# Shaping a nanobody against an Arenibacter DUF7793 protein

The target is a DUF7793 domain-containing protein from Arenibacter.

Target sequence: MKKYIENNFASFKMDRGILHIAYKENLCLSLKAAKEVVSQRLKIQHGRAYPIVCDMRGIKDVTVDAKEYLVTEGSVLISALAMITKTPLSLLYTEIYTLETPPITIRRFTDESRALEFLRPFVELNDF

Starting nanobody, numbered sequentially rather than by an antibody scheme: DVQLVESGGGLVQPGGSLRLSCAASGRTSSITATGWFRQAPGKAREFVVAIFSSGKIVDAVSLEGRFTISRDNAKNTVYLQINSLRPEDTAVYYCASGTGTVDVEKDLEPQMDYWGQGTLVTVSS

Here is the predicted structure of the unmutated complex.
Amino acid sequence: MKKYIENNFASFKMDRGILHIAYKENLCLSLKAAKEVVSQRLKIQHGRAYPIVCDMRGIKDVTVDAKEYLVTEGSVLISALAMITKTPLSLLYTEIYTLETPPITIRRFTDESRALEFLRPFVELNDF
Amino acid sequence: DVQLVESGGGLVQPGGSLRLSCAASGRTSSITATGWFRQAPGKAREFVVAIFSSGKIVDAVSLEGRFTISRDNAKNTVYLQINSLRPEDTAVYYCASGTGTVDVEKDLEPQMDYWGQGTLVTVSS
């Protein structure tokens, strides 16, 4: 079985070298919530960078301080990021990653299988 | 606080079916996972099946898929459908909920914060 962890804000699963994070429905992503999700992500990663697929379709709103945190401290140990968003809400998530985060390749998708295809090349890059 | 009340236990014939209910009240929004456990006479309590708020289901491999969990969010109620009942299924069945972080790689029982009082299922031999 793959690892599966769920807290009050998101679920977390490591599957075939990709860390899957899915935010819960109707979530207002506050700074506190963002820190708890990142903290759990970092515990799972155990000091190693991973490609991450992040399902953001459950998020209703993101506070300004949460956006700033996610772009800065919240982006550590992400080797590549695929964000799954709702098409009508894509603008809601634009500011989270409009700033250049130099070590991270980031793409937006509305479809999980295409997000995983994007991430596949990055799985082999996570040698020790 | 969360309160859990099981119902639906009783006497059934072998091969029959039974549906148990676990009604939750209180701070139910904090629940991350709800599970069913059972304790047969003279035995340790054992994990049966759980459902996470995400809808993820985890079950005990040894139960051969005869136990199905479901949830009605409008009623804050989790159900356990038990099919093809056998005399060895006789036990007190407990509903339990974990709040905060729940990790399936660890034993689930210690991660449960709230427990019901149990409902007895007796399968006649």
């Amino acid at each position: 079985m793959k690892k599966y962890i769920e807290n009050n804000f998101a679920s977390f699963k490591m599957d075939r070298g990709i860390l899957h994070i899915a935010y819960k429905e109707n979530l207002c992503l506050s700074l506190k919530a963002a820190k708890e999700v990142v903290s759990q992500r970092l515990k799972i990663q155990h000091g190693r960078a991973y490609p991450i697929v992040c399902d953001m379709r459950g998020i209703k709103d993101v506070t300004v301080d949460a956006k700033e945190y996610l772009v800065t401290e919240g982006s550590v140990l992400i080797s590549a990021l695929a964000m799954i968003t709702k098409t009508p809400l894509s603008l809601l998530y634009t500011e989270i990653y409009t700033l250049e985060t130099p070590p991270i390749t980031i793409r937006r998708f509305t479809d999980e299988s295409r997000a995983l295809e994007f991430l596949r090349p990055f799985v082999e890059l996570n040698d020790f | 606080d969360v309160q859990l009340v099981e119902s639906g236990g009783g006497l059934v014939q072998p091969g029959g079916s039974l549906r148990l209910s676990c009604a939750a009240s209180g701070r139910t929004s904090s629940i991350t996972a709800t599970g069913w456990f059972r304790q047969a006479p003279g035995k340790a309590r054992e994990f049966v099946v759980a459902i996470f708020s995400s809808g993820k289901i985890v079950d005990a491999v040894s139960l051969e898929g005869r136990f199905t969990i479901s949830r009605d969010n409008a009623k804050n109620t989790v159900y356990l459908q038990i099919n093809s009942l056998r005399p060895e299924d006789t036990a007190v069945y407990y509903c339990a909920s974990g709040t905060g972080t729940v990790d399936v790689e660890k034993d689930l029982e210690p991660q449960m914060d709230y427990w019901g009082q149990g409902t007895l299922v007796t399968v006649s031999s």

Every structure here, and every judgment of whether a mutation helps, harms or preserves binding, is computed rather than measured.

## The binder loops around target Glu6 and Asn8

The first mutant changes Gly100 to Phe in the binder's CDR3, the third of its antigen-binding loops. In the parent, meaning the best design so far, this glycine only grazes target Glu6, Asn7 and Asn8. As a variant of the parent, the Phe100 mutant is predicted to be a weaker binder of the target. It has no reliably modelled binding position, so its contacts are unknown. A large ring may not fit here, or the loop may need glycine's flexibility. Gly100 stays.

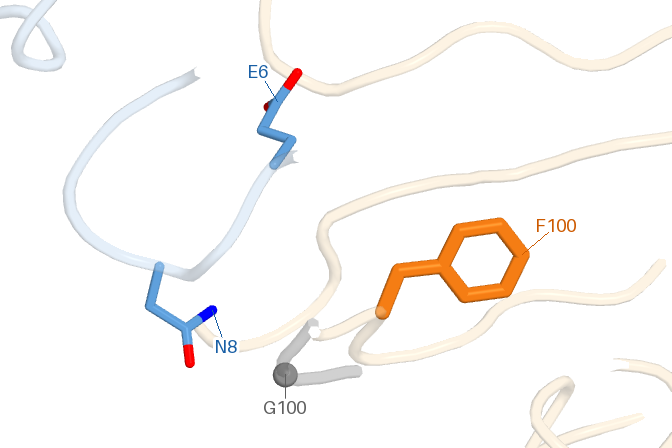
Gly100 to Phe, overlaid on the parent's pose, with the old residue in gray, the new side chain in orange and target Glu6 and Asn8 in blue. Throughout, dashed lines are the polar contacts of just the one model drawn; the discussion ignores those that don't recur across predictions.

The next mutant combines Thr32 to Val in CDR1 with Phe52 to Trp in CDR2. Thr32 rests against target Glu6 and hydrogen-bonds to Asn8, while Phe52 lies against target Tyr4 and Glu6. Here's the takeaway for this pair: predicted binding deteriorates. No dependable complex emerges. Valine removes a hydroxyl and tryptophan enlarges an already packed ring, but this mutant alone cannot show which matters.

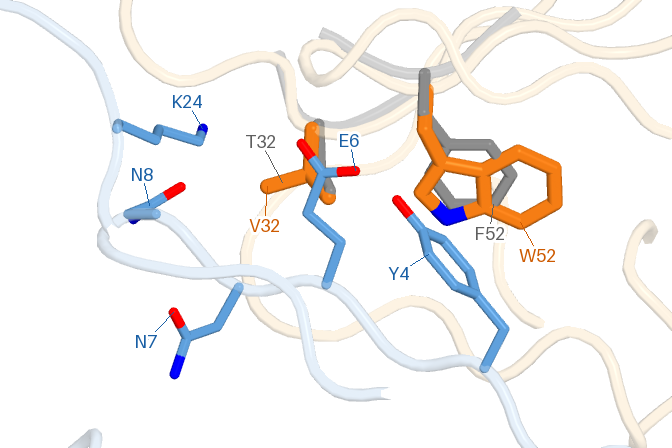
Thr32 to Val and Phe52 to Trp, with target Tyr4, Glu6, Asn7, Asn8 and Lys24.

Thr32 to Asn now comes with Val102 to Asn in CDR3. Both original residues meet target Glu6, the threonine through packing and the valine through a hydrogen bond between the two backbones. Once the asparagines are introduced, the modelled interaction between this binder and the target weakens. Their contacts cannot be assigned with confidence. Both mutations remove a beta-branched side chain, a shape that favors an extended backbone and packs compactly, and either loss could contribute.

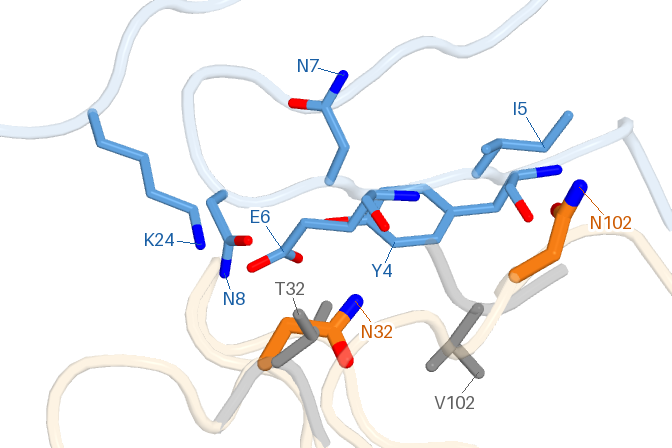
Thr32 to Asn and Val102 to Asn, overlaid on the parent's pose near target Tyr4 through Asn8 and Lys24.

Another mutant pairs Ser53 to Tyr in CDR2 with Glu105 to Trp in CDR3. Ser53 hydrogen-bonds to target Glu6 and Lys24, and Glu105 leans on target Lys3. This variant of the parent is expected to be a weaker binder of the target. Its placement is uncertain. It adds bulk at both sites and removes a negative charge beside a target lysine, either of which might be costly.

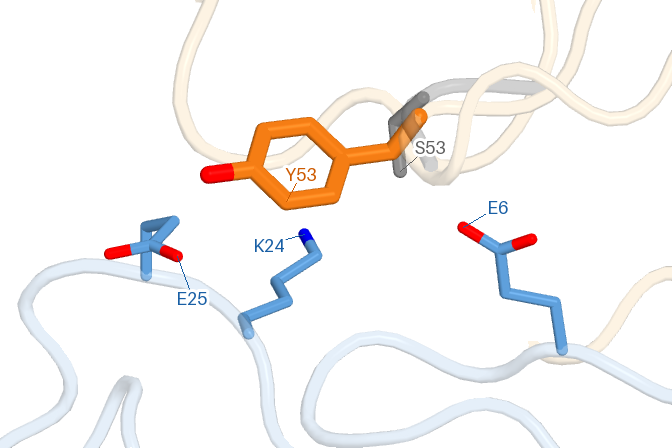
Ser53 to Tyr in the double mutant, with target Glu6, Lys24 and Glu25.

Thr32 to Ser is a smaller change to the binder residue that touches target Glu6 and hydrogen-bonds to Asn8. The takeaway for serine is that computed binding deteriorates. The modelled complex is too uncertain to inspect, but the chemistry offers a clue. Serine keeps threonine's hydroxyl and drops its methyl group, which suggests that the hydroxyl is not enough and that the branched shape matters.

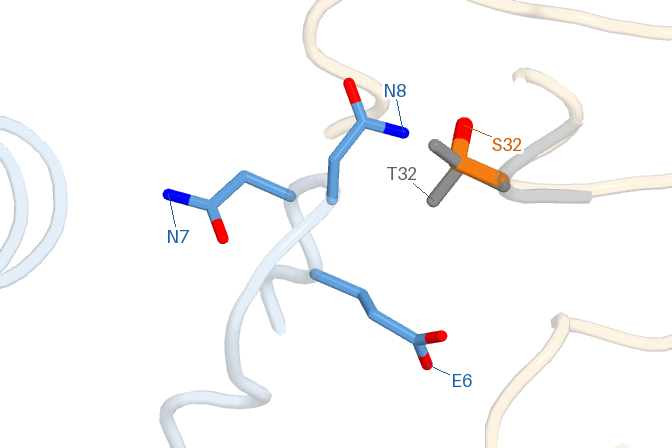
Thr32 to Ser, overlaid on the parent's pose beside target Glu6, Asn7 and Asn8.

## CDR2 against target Tyr4, Glu6 and Lys24

The parent is still the starting nanobody, and Ser53 to Tyr is now made alone, replacing the serine that hydrogen-bonds to target Glu6 and Lys24. Once tyrosine is introduced, the predicted interaction persists essentially unaltered. Tyr53 gives up both hydrogen bonds and lies against Lys24, so new packing may offset the lost polar contacts. The mutation is not carried forward. Its neutrality does suggest that Glu105 to Trp, alone or in combination, accounts for the decline when the two are paired.

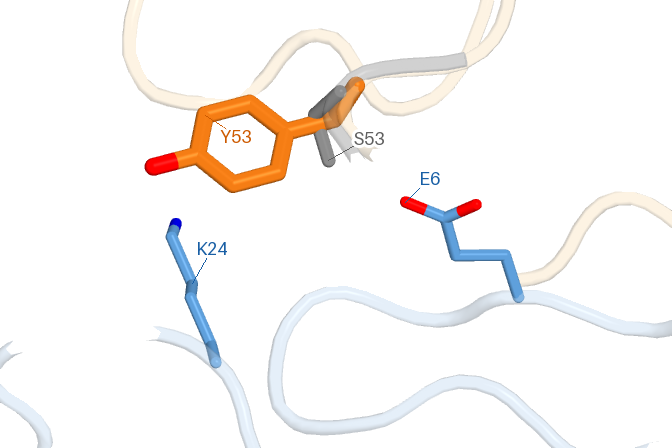
Ser53 to Tyr, with target Glu6 and Lys24.

The next mutant changes the neighbors on either side, Phe52 to Pro and Ser54 to Trp. Phe52 presses against target Tyr4 and Glu6. Ser54 hydrogen-bonds to both and also reaches Glu6 through a backbone hydrogen bond. Compared with the parent, this mutant is predicted to be a weaker binder. No trustworthy binding position is found. Proline removes the aromatic surface and constrains the backbone, while tryptophan may crowd a small polar site, and these effects cannot be separated here.

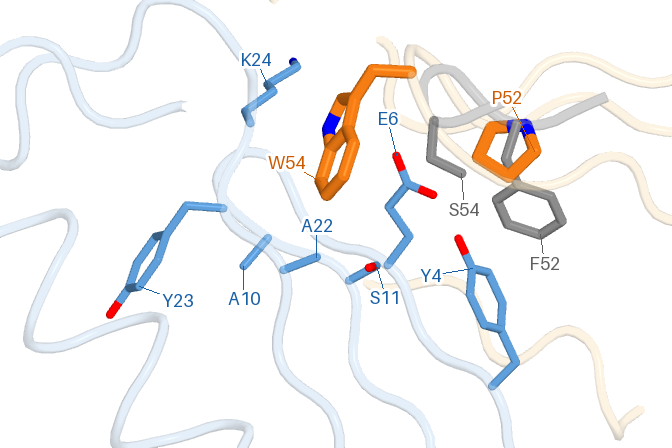
Phe52 to Pro and Ser54 to Trp, with target residues including Tyr4, Glu6, Ser11 and Lys24.

Thr32 to Glu and Ser54 to Lys put charges on two neutral binder positions. Both old residues contact target Glu6, with Thr32 also bonding to Asn8 and Ser54 to Tyr4. Here's the takeaway for these mutations: modelled binding deteriorates. The new contacts are unresolved. Glu32 could be repelled by target Glu6, and Lys54, although opposite in charge to that glutamate, may be too long for its site.

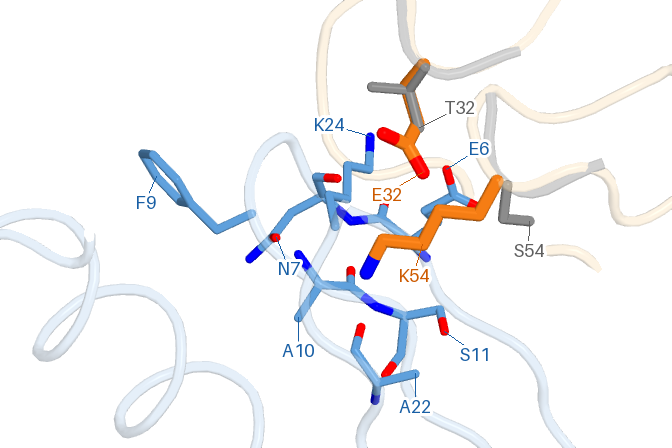
Thr32 to Glu and Ser54 to Lys, overlaid on the parent's pose near target residues including Glu6, Asn7, Ser11 and Lys24.

Ser54 to Tyr changes only the binder serine that hydrogen-bonds to target Tyr4 and Glu6. Once this tyrosine is introduced, the interaction is predicted to weaken. The binder cannot be placed reliably. Tyrosine still has a hydroxyl, but carries it at the far end of a rigid ring. Together with the tryptophan and lysine mutants, this suggests that position 54 has little room.

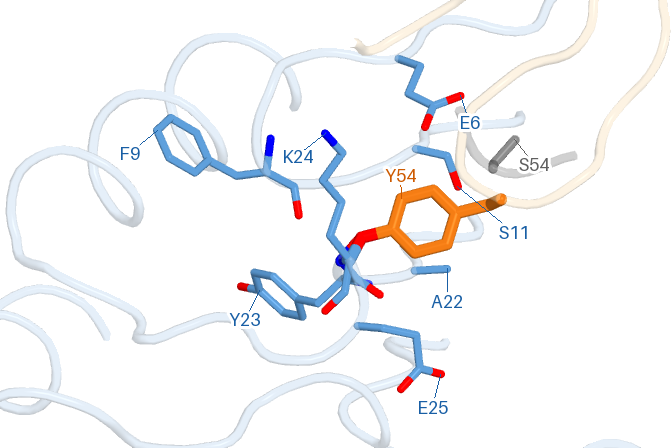
Ser54 to Tyr, with target residues including Glu6, Phe9, Ser11 and Lys24.

## Along the target strand from Lys3 to the Asn8 loop

Thr32 to Val is now made alone in the starting nanobody, where the threonine meets target Glu6 and hydrogen-bonds to Asn8. As a variant of the parent, the Val32 mutant is predicted to be a stronger binder of the target, and it becomes the new parent. Valine loses the hydrogen bond but nestles against Glu6, Asn7 and Asn8.

Valine has nearly the shape of threonine, with a methyl in place of the hydroxyl. Read alongside the serine mutant, this suggests that branched, nonpolar packing is worth more here than the polar contact. It also points to Phe52 to Trp as the liability in the earlier pair containing Val32: a useful mutation can be hidden by its partner.

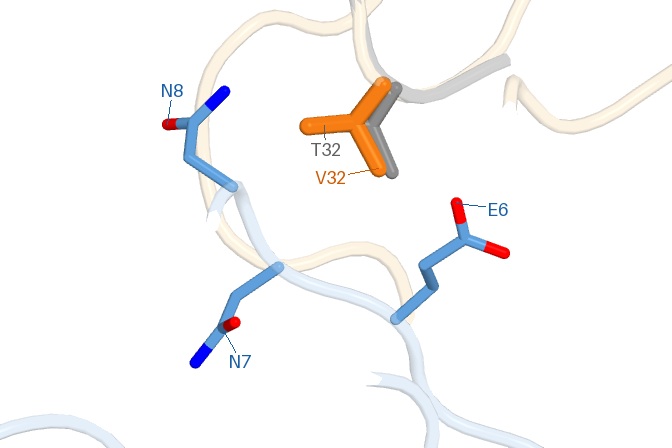
Thr32 to Val, with target Glu6, Asn7 and Asn8.

On this parent, Ser54 to Ala is combined with Glu105 to Asp. The serine's hydroxyl bonds to target Tyr4 and Glu6, and the glutamate rests against target Lys3. The takeaway for this pair is that predicted binding improves, and both mutations are carried forward.

Ala54 keeps only the backbone hydrogen bond to Glu6, and Asp105 still lies against Lys3. Nearby, binder Ser53 trades its hydrogen bonds to Glu6 and Lys24 for a backbone hydrogen bond to Glu6. These contacts do not readily explain the gain, and neither mutation can be credited alone. The hydroxyl at position 54 does appear dispensable, perhaps because its bonds barely repay the cost of shedding water.

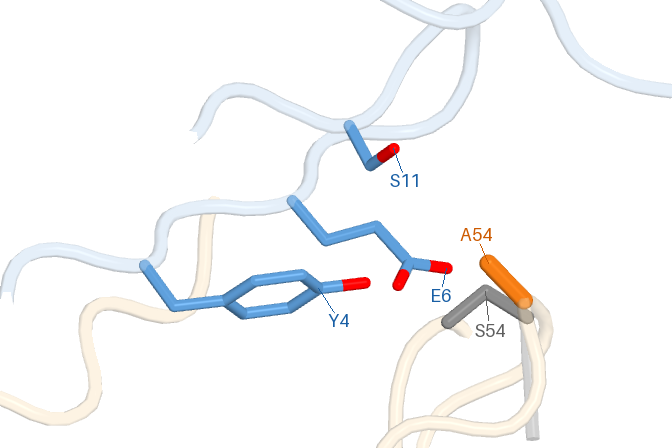
Ser54 to Ala, with target Tyr4, Glu6 and Ser11.

Ser30 to Thr alters a CDR1 residue that holds target Asn8 through a backbone hydrogen bond. With threonine introduced, the computed interaction stays about the same. Thr30 makes the same bond, and because that bond uses the binder's backbone, an added methyl plausibly makes little difference. The parent keeps Ser30.

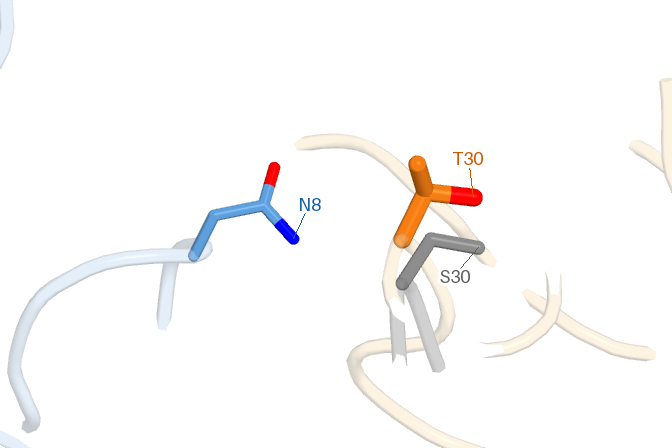
Ser30 to Thr, with target Asn8.

## CDR2 and CDR3 around target Lys24 and Tyr4

The next mutant joins Ser53 to Asp with Val104 to Ala. In the parent, Ser53 makes a backbone hydrogen bond to target Glu6, while Val104 in CDR3 both touches target Tyr4 and bonds to it backbone to backbone. This variant is expected to be a stronger binder of the target, and it becomes the parent.

Asp53 forms a salt bridge with target Lys24, although it also sits close to the like-charged Glu6. Ala104 preserves both of valine's contacts, and binder Asp105 gains a hydrogen bond to the backbone of Tyr4. Attraction to the lysine may outweigh repulsion from the glutamate, and the smaller alanine may let CDR3 settle against the strand. Either or both could explain the gain.

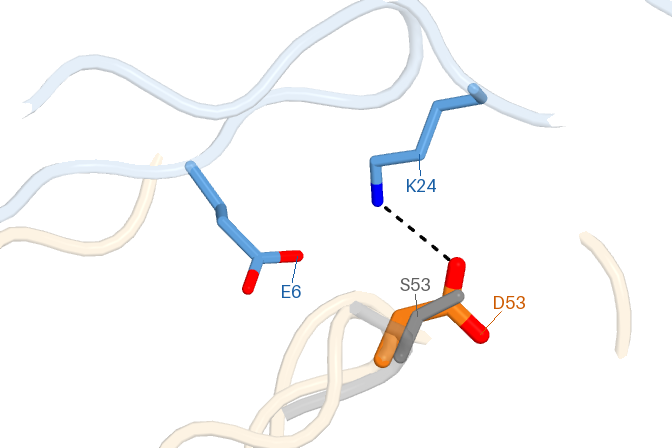
Ser53 to Asp, with target Glu6 and Lys24.

Phe52 to Ser is paired with Ala104 to Ile. The phenylalanine covers target Tyr4 and Glu6, and the alanine meets Tyr4 through packing and backbone pairing. Here's the takeaway for these two: predicted binding deteriorates sharply. Ser52 hydrogen-bonds to Glu6 but loses the ring's packing, whereas Ile104 keeps the same kinds of contact as alanine. The missing ring is therefore a plausible cause, though strain from the larger isoleucine cannot be excluded. Neither mutation is kept.

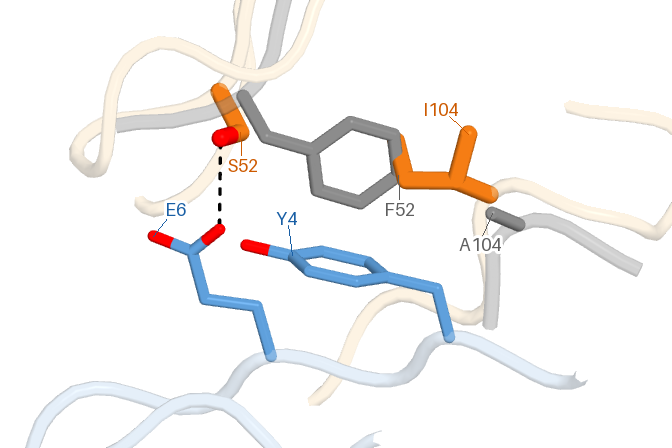
Phe52 to Ser and Ala104 to Ile, with target Tyr4 and Glu6.

Asp53 to Lys comes with Gly100 to Ser. Asp53 pairs with target Lys24 while lying near Glu6, and Gly100 skims target Glu6, Asn7 and Asn8. Once these mutations are introduced, the modelled interaction weakens. Lys53 makes only glancing contact with Glu6 and Lys24, and Ser100 is as lightly engaged as the glycine. Losing the salt bridge without gaining one to Glu6 may explain the decline, although replacing glycine could also disturb CDR3. The parent is retained.

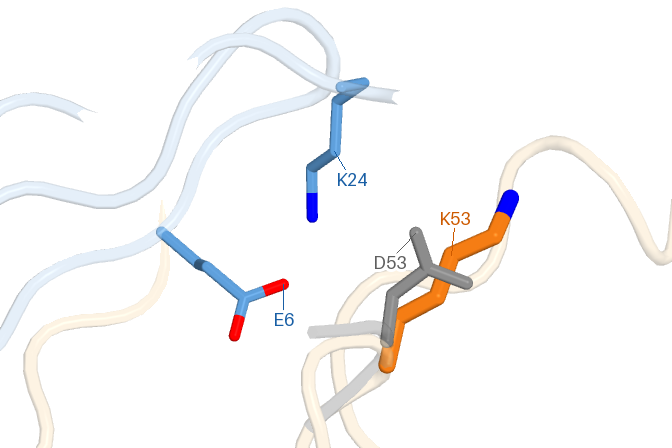
Asp53 to Lys, with target Glu6 and Lys24.

## The interface as a whole

The best design overall carries Thr32 to Val, Ser53 to Asp, Ser54 to Ala, Val104 to Ala and Glu105 to Asp. It is predicted to bind far better than the starting nanobody, and its interface is modelled with confidence.

Final nanobody: DVQLVESGGGLVQPGGSLRLSCAASGRTSSIVATGWFRQAPGKAREFVVAIFDAGKIVDAVSLEGRFTISRDNAKNTVYLQINSLRPEDTAVYYCASGTGTVDADKDLEPQMDYWGQGTLVTVSS

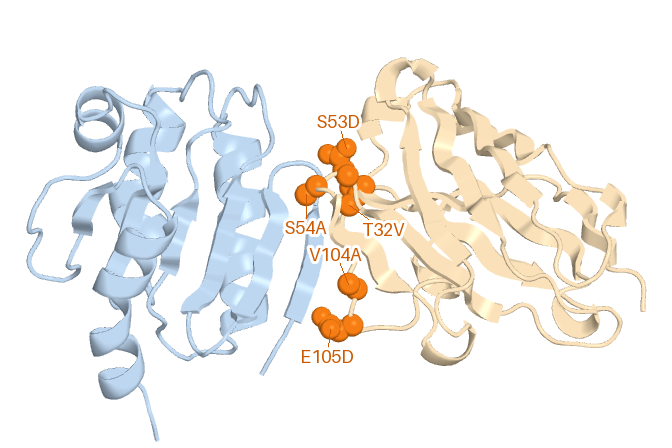
The final complex, with the target in pale blue, the binder in pale orange and the side chains that differ from the start as orange spheres.

The predictions favor a binder that follows the target strand from Lys3 to Asn7 and reaches the loop residues Asn8 and Lys24. In CDR3, Val102 and Ala104 pair their backbones with target Glu6 and Tyr4, and a small side chain suffices at 104. Acidic residues suit the area around target Lys3: binder Asp103 forms a salt bridge with it while touching Ile5, and binder Asp105 rests against it while bonding to the Tyr4 backbone.

In CDR1, the predictions favor a compact, branched, nonpolar residue at 32, with either serine or threonine supplying the backbone bond at 30. In CDR2, they favor phenylalanine at 52, which joins binder Lys56 against target Tyr4, an acidic residue at 53 facing target Lys24, and a small residue at 54.

They disfavor serine at 32 and bulky rings at 54 or 100. With less certainty, because the evidence comes from paired mutations, they also argue against replacing Phe52, placing lysine at 53 or putting tryptophan at 105. On this surface, close fit and well-placed charge appear to count for more than keeping every side-chain hydrogen bond.